Student: The target is an RNA polymerase sigma factor 70 region 4 type 2 domain-containing protein from Chloroflexota: MVERVRDYFILIGHAWICPDCRQRLLAEPETIIVGHKLSDEERACILVLTDESFGTMMTLATATGITVEDVHMAVDHPRSRLRHLGVYRRR

The starting binder is a nanobody, numbered sequentially along its chain: QWQLVESGGGLVQAGGSLRLSCTASGFTFSIYNMGWYRQTAGNEREWVAFINSGGGTAYADSVKGRFTISRDNAKNTVYLQMNSLKPEDTAVYYCAALNLGRLFRSWGQGTPVTVSS

Tutor: The structures and binding effects here are all computed estimates that only experiments could confirm.

Student: Hypothetically, would Ala58Asn, in CDR2, make this binder worse at binding the target or better?

Tutor: Worse, by prediction. Ala58 rests against the target's helical Ala44, and with asparagine no reliable bound arrangement emerges. A larger, polar side chain may fit this small nonpolar contact poorly in the present setting. The starting design remains the template, the best so far, on which each trial builds.

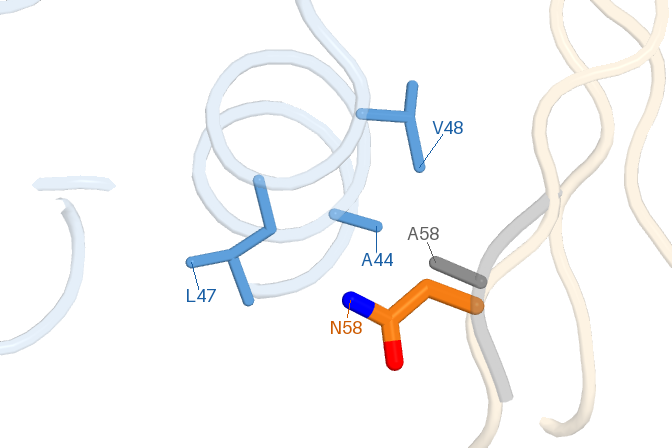
Ala58Asn, with the old side chain gray, the new one orange, and target Ala44, Leu47 and Val48 blue. Each close-up shows one of several predicted models, with close polar atoms joined by dashes; a bond that most other predictions lack is treated as absent in the text.

Student: Is binding gained or reduced with Ile31Leu, Asn52Tyr and Arg102Tyr, one in each CDR?

Tutor: Predicted binding is reduced. Originally, Ile31 only grazes target Thr62, Asn52 target Val48 and Ala63, and Arg102 target Arg6. The variant cannot be placed with confidence. Two new aromatic rings may be hard to accommodate, but no single mutation can be blamed.

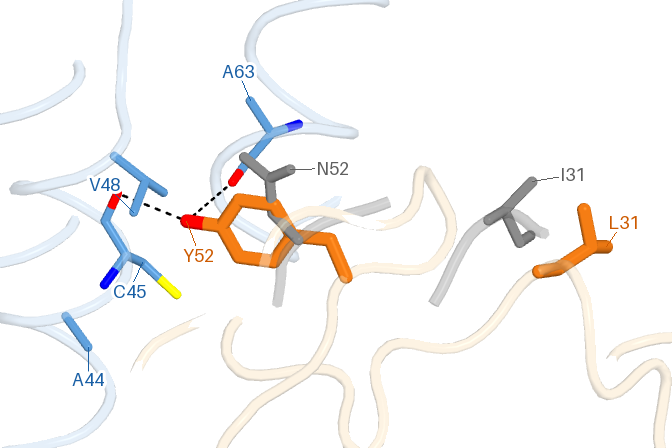
Asn52Tyr and Ile31Leu, with target Ala44, Cys45, Val48 and Ala63.

Student: Choose one label for Asn33Ile in CDR1 with Leu103His and Arg105Tyr in CDR3: beneficial, detrimental, or neutral.

Tutor: Neutral, as modelled, so the template stays. Ile33 settles against target Thr64 and Gly65, which asparagine only brushes, and binder Trp47 gains contact with target Glu41. However, Leu103's contact with target Arg6 disappears, as does Arg105's salt bridge to Glu41. Gains and losses may cancel.

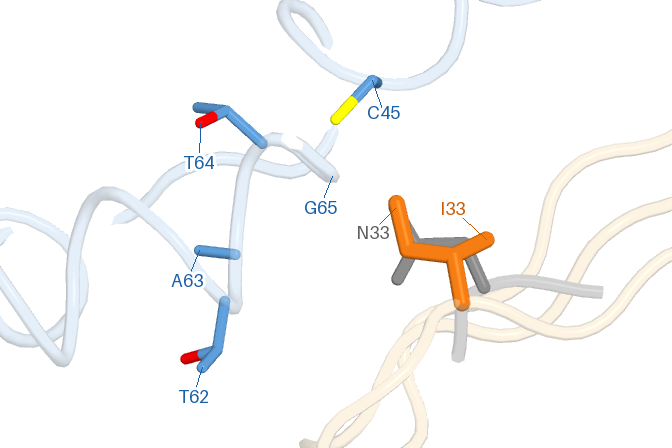
Asn33Ile, with target Cys45 and Thr62 through Gly65.

Student: Would Asn33Pro, Leu100Phe and Leu103Ile make binding worse or better?

Tutor: Worse, the predictions say, with no convincing complex. In the template's CDR3, Leu100 lies against target Tyr8 and Cys45 while its backbone hydrogen-bonds to target Arg6 and Gly65. Reshaping this side chain could disturb both kinds of contact, though the other mutations may contribute.

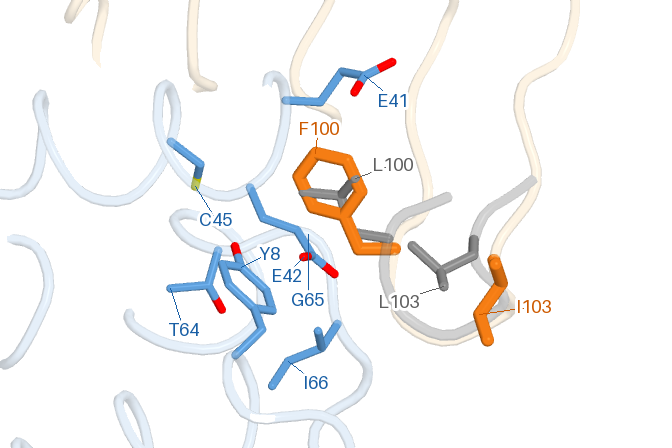
Leu100Phe and Leu103Ile, with target Tyr8, Glu42, Cys45 and Gly65.

Student: Is binding gained or reduced with Phe50Ile and Ser53Leu in CDR2, plus Leu100His?

Tutor: Reduced, by prediction, and the binder's placement becomes uncertain. The mutations remove the ring that covers target Ala44 and Cys45, the serine that hydrogen-bonds to the backbone of target Thr62, and the leucine beside target Tyr8. Any of these losses could matter.

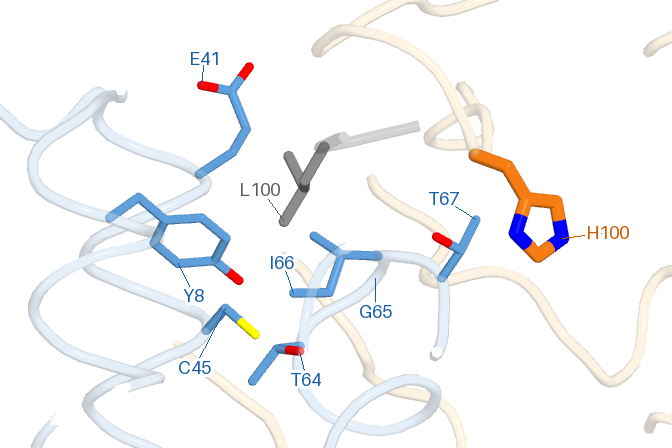
Leu100His laid onto the template's pose, with target Tyr8, Cys45 and Gly65.

Student: Is Leu98Asn alone, in CDR3, beneficial, detrimental, or neutral?

Tutor: Detrimental, as computed. Leu98 only skims target Glu41, yet the variant has no dependable binding position. That faint contact doesn't explain the result.

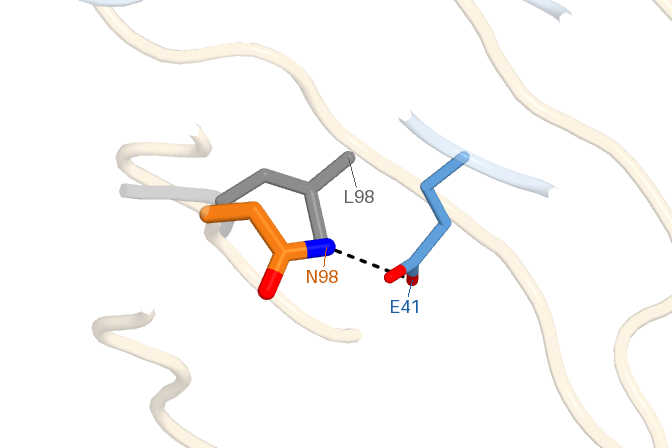
Leu98Asn, with target Glu41.

Student: Hypothetically, would Leu103Asn make the binder worse or better?

Tutor: Neither better nor worse in the predictions, so the template is unchanged. Leucine leans on target Arg6, whereas asparagine hardly reaches it, suggesting that this contact contributes little.

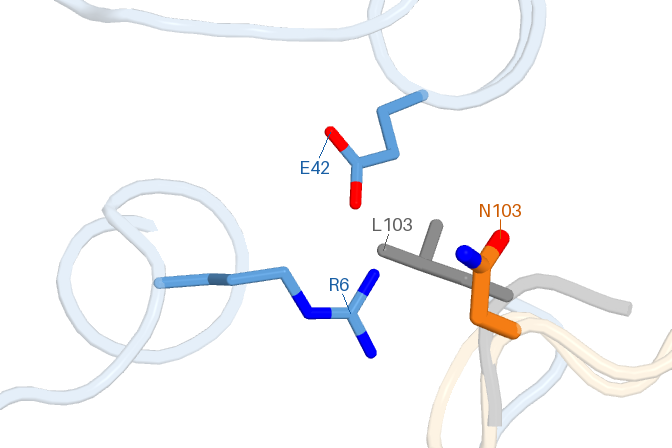
Leu103Asn, with target Arg6 and Glu42.

Student: Is binding gained or reduced with Asn33Pro plus the CDR2 mutations Asn52Ser and Gly56Arg?

Tutor: Neither; predicted binding is about unchanged, and the template stays. Pro33 makes no lasting contact, and Ser52 only brushes target Val48. The long Arg56 lies along target Val48 and Thr50. Elsewhere, binder Leu100 gains packing against target Gly65, and binder Arg102 forms a salt bridge with target Asp70. Extra contacts need not improve a design.

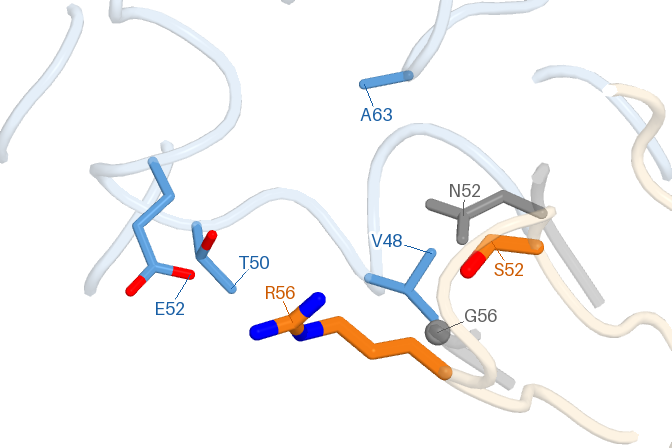
Gly56Arg and Asn52Ser, with target Val48, Thr50, Glu52 and Ala63.

Student: Choose a label for Asn52Trp, Ser53His and Ala58Val: beneficial, detrimental, or neutral.

Tutor: Detrimental, by prediction, with no trustworthy arrangement on the target. Each mutation enlarges a CDR2 side chain, where the template sits near target Ala44, Val48, Thr62 and Ala63. Crowding is plausible, as is loss of Ser53's hydrogen bond.

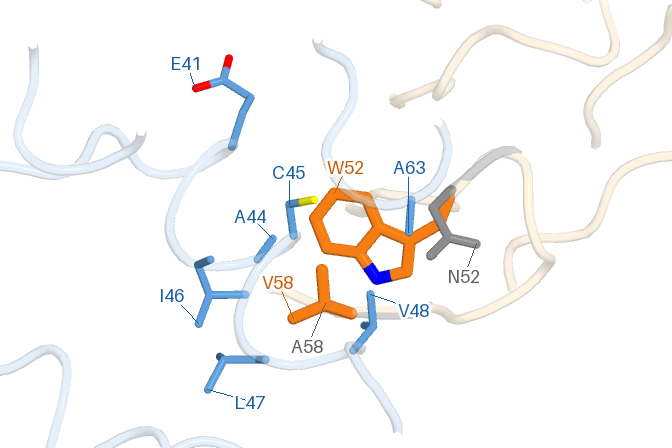
Asn52Trp and Ala58Val laid onto the template's pose, with target Ala44, Val48 and Ala63.

Student: Would Leu103Tyr make binding worse or better?

Tutor: Worse, as modelled, and no clear complex forms. Since asparagine is tolerated here, weakening leucine's contact with target Arg6 is an unlikely cause. Tyrosine's large ring may instead be difficult to fit.

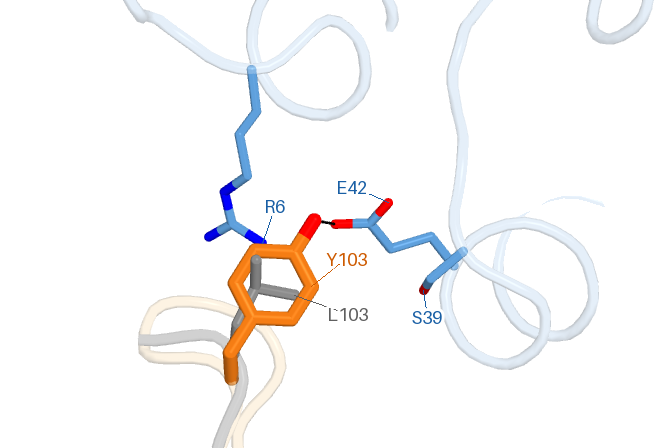
Leu103Tyr, with target Arg6, Ser39 and Glu42.

Student: Is binding gained or reduced with Ser53Pro and Ala58Asn in CDR2, plus Phe104Ser in CDR3?

Tutor: Gained, by a large predicted margin, and this becomes the template. Pro53 trades serine's hydrogen bond for packing against target Thr62, Asn58 keeps the contact with target Ala44, and position 104 has no stable contact before or after. Binder Leu100 and Leu103 gain packing against target Gly65 and Glu42, respectively.

Proline may steady CDR2 by restricting its backbone, but the credit cannot be divided. Ala58Asn alone is unfavorable in the starting design, so its companions either outweigh or change its effect.

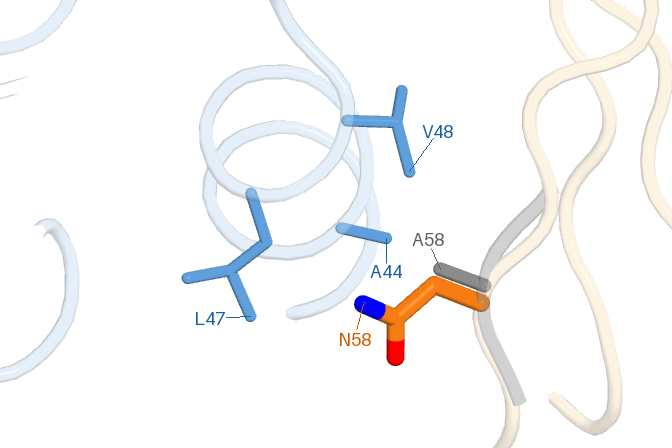
Ala58Asn, with target Ala44, Leu47 and Val48.

Student: Which label fits Asn33Met, Gly54Glu and Leu100Ile, one in each CDR: beneficial, detrimental, or neutral?

Tutor: Strongly detrimental in the predictions, leaving no credible placement. In the template, Asn33 lightly touches target Thr62 through Gly65, and Gly54 has no steady partner. Leu100 is much more involved, so isoleucine's branching near the backbone is a suspect, though this trial doesn't isolate it.

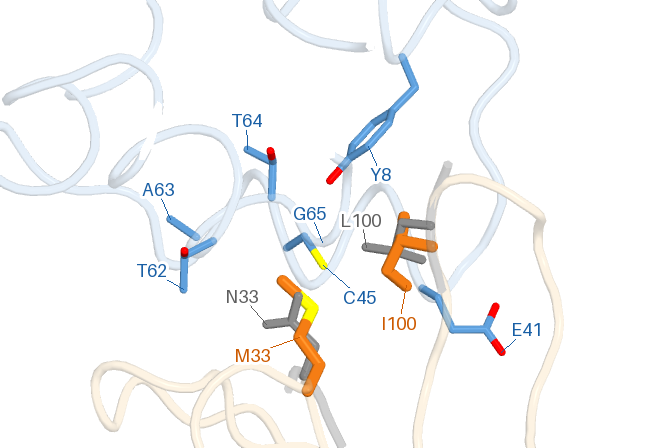
Leu100Ile and Asn33Met, with target Tyr8, Cys45, Thr64 and Gly65.

Student: Hypothetically, would Asn52Thr, Gly56Arg and Leu98Phe make binding worse or better?

Tutor: Far worse, by prediction. Position 52 loses its packing against target Val48, and position 98 against target Glu41. Arg56 hydrogen-bonds to the backbone of target Ala63, but the binder shifts. Despite some other new contacts, its Phe50 leaves target Ala44, Pro53 leaves target Thr62, and Leu100 loses its bond to target Arg6. The new arrangement apparently cannot repay those losses.

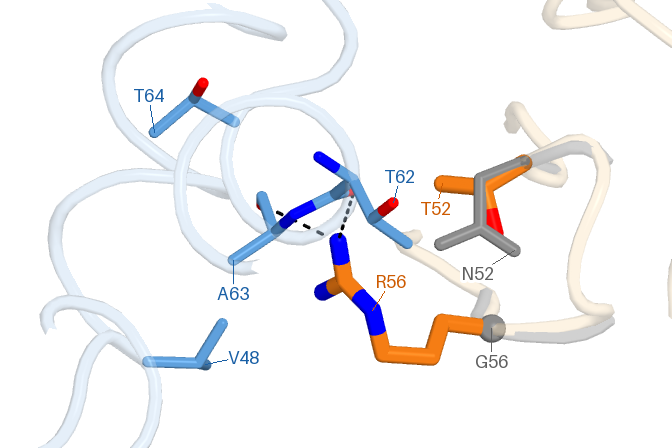
Gly56Arg and Asn52Thr, with the old binder laid onto the new pose beside target Val48, Thr62, Ala63 and Thr64.

Student: Is binding gained or reduced with Asn33Met, Gly54Glu and Leu98Asn?

Tutor: Gained, as computed, making this the new template. Flexible Met33 fits against target Thr64 and Gly65. Glu54 reaches where glycine cannot, hydrogen-bonding to target Thr62 and touching Ala63. Asn98 gives up leucine's contact with target Glu41 for Gly65 and Ile66, bonding to the latter's backbone. All three engage the same stretch of target, whose available polar groups suit hydrogen-bonding partners.

Binder Asn58 also gains a bond to the backbone of target Ala44, and binder Phe50 replaces Asn52 against target Val48, while Leu103 leaves target Arg6. Met33 and Glu54 also appear in the unfavorable Leu100Ile trial, which strengthens the suspicion of isoleucine. Leu98Asn alone hurts the starting design, so context seems to matter.

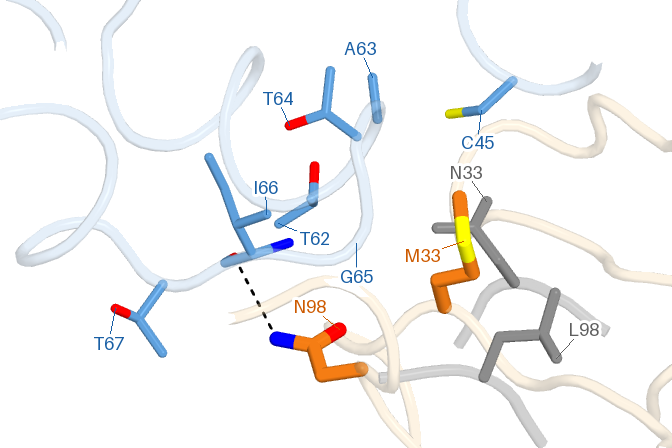
Asn33Met and Leu98Asn, with target Thr62 through Ile66.

Student: Choose one label for Glu54Asn, Asn58Ser and Leu100Phe: beneficial, detrimental, or neutral.

Tutor: Heavily detrimental, as modelled, with no reliable complex. Shortening binder residues 54 and 58 may break their hydrogen bonds to target Thr62 and Ala44, while phenylalanine may not fit leucine's place among target Tyr8, Glu41 and Cys45.

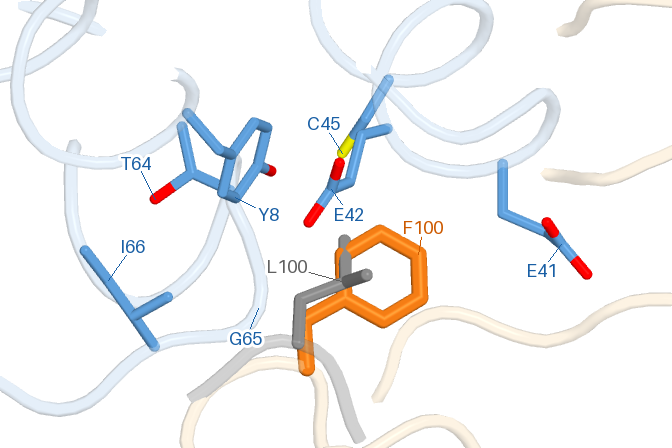
Leu100Phe, with target Tyr8, Glu41, Cys45 and Gly65.

Student: Would Thr57Tyr, in CDR2, make binding worse or better?

Tutor: Better, by prediction, and it joins the template. Both threonine and tyrosine merely graze target Val48, so direct contact doesn't explain the gain. Binder Asn52 and Glu54 acquire hydrogen bonds to the backbone of target Ala63, while binder Arg102 loses a salt bridge to target Glu3. Tyrosine may act indirectly by adjusting how CDR2 sits.

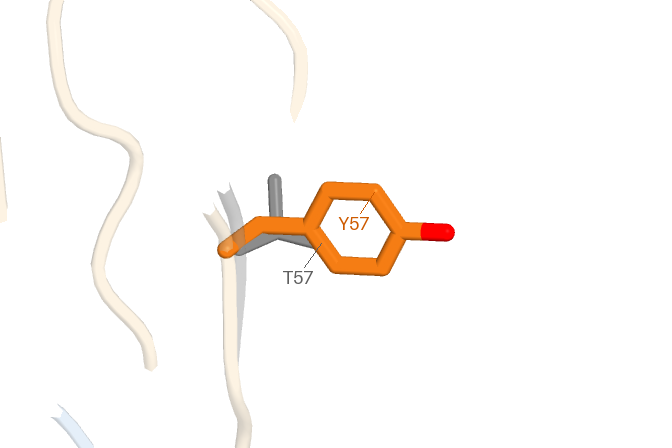
Thr57Tyr, with no target residue close enough to be drawn.

Student: Is binding gained or reduced with Asn99Tyr, in CDR3?

Tutor: Expected binding is reduced. Asn99 only brushes target Glu41 and Gly65, whereas tyrosine presses against Glu41 and hydrogen-bonds to it. Meanwhile, binder Asn98 loses its packing against target Gly65, and binder Leu100 picks it up. That rearrangement may cost more than the new bond provides, but the contacts don't settle it.

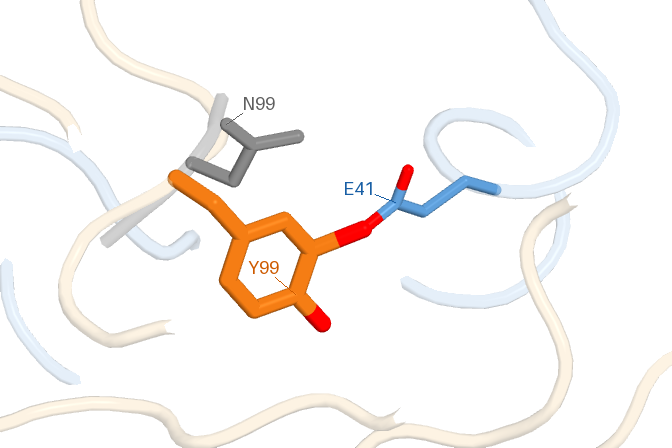
Asn99Tyr, with target Glu41.

Student: Are Met33Leu, Asn52Arg and Leu100Thr together beneficial, detrimental, or neutral?

Tutor: Severely detrimental in the predictions, with no convincing placement. Leucine may lack Met33's reach toward target Thr64 and Gly65, arginine may not reproduce Asn52's bond to target Ala63, and threonine offers less nonpolar surface to target Tyr8 and Cys45.

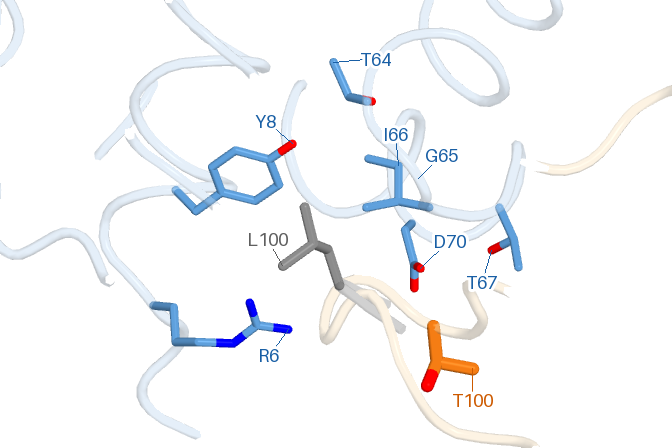
Leu100Thr laid onto the template's pose, with target Arg6, Tyr8 and Gly65.

Student: Hypothetically, would Tyr57Pro, Asn98Asp and Leu100Val make binding worse or better?

Tutor: Far worse, as computed, and the bound arrangement is uncertain. Proline could distort CDR2 near target Val48. Aspartate adds a negative charge and lacks the amide that lets asparagine donate a hydrogen bond, which may cost the link to target Ile66. Valine shortens the side chain reaching target Tyr8 and Cys45. Their effects cannot be separated.

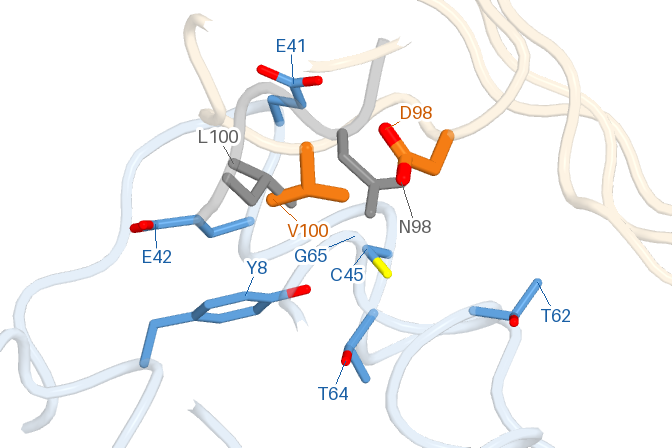
Leu100Val and Asn98Asp, with target Tyr8, Glu41, Cys45 and Gly65.

Student: Which design is best overall?

Tutor: The template carrying Asn33Met, Ser53Pro, Gly54Glu, Thr57Tyr, Ala58Asn, Leu98Asn and Phe104Ser. Its interface is confidently modelled, and it is predicted to bind far better than the start. Its sequence is: QWQLVESGGGLVQAGGSLRLSCTASGFTFSIYMMGWYRQTAGNEREWVAFINPEGGYNYADSVKGRFTISRDNAKNTVYLQMNSLKPEDTAVYYCAANNLGRLSRSWGQGTPVTVSS

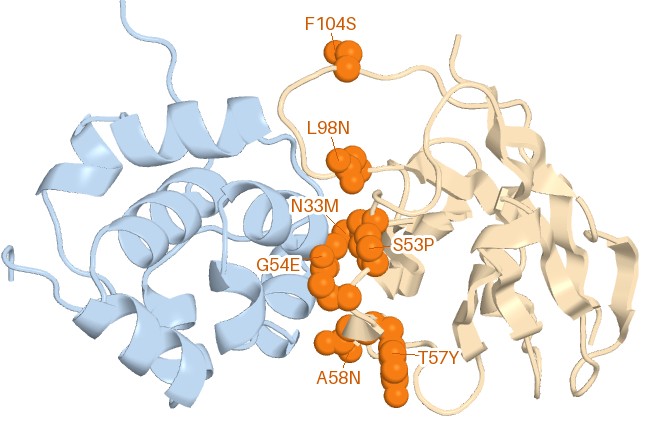
The whole final complex, with the target pale blue, the binder pale orange, and side chains that differ from the start as orange spheres.

Student: What does this target want from a binder?

Tutor: The predictions favor aromatic side chains against the target helix spanning Asp40 to Val48. Binder Tyr37, Trp47 and Phe50 supply them, with Tyr37 hydrogen-bonding to target Glu41 and nearby Asn58 to the backbone of target Ala44.

Along target Thr62 to Ile66, they favor close packing from binder Met33 and Pro53, with polar Asn52, Glu54 and Asn98 bonding to the target's backbone. Most of these arrive in groups. Only tyrosine at binder position 57 shows a predicted benefit as a single mutation, apparently an indirect one.

In CDR3, they favor leucine at 100, nestled against target Tyr8 and Cys45, with its backbone and that of Gly101 bonded to target Arg6 and Gly65. The binder's positive Arg102 pairs with target Asp70 and lies against target Phe9 and Met73.

They disfavor tyrosine at binder positions 99 and 103, and every variant that replaces Leu100 or puts a bulky residue at 52, although those changes always come with others. They also caution against gaining a new contact at the cost of shifting the established interface.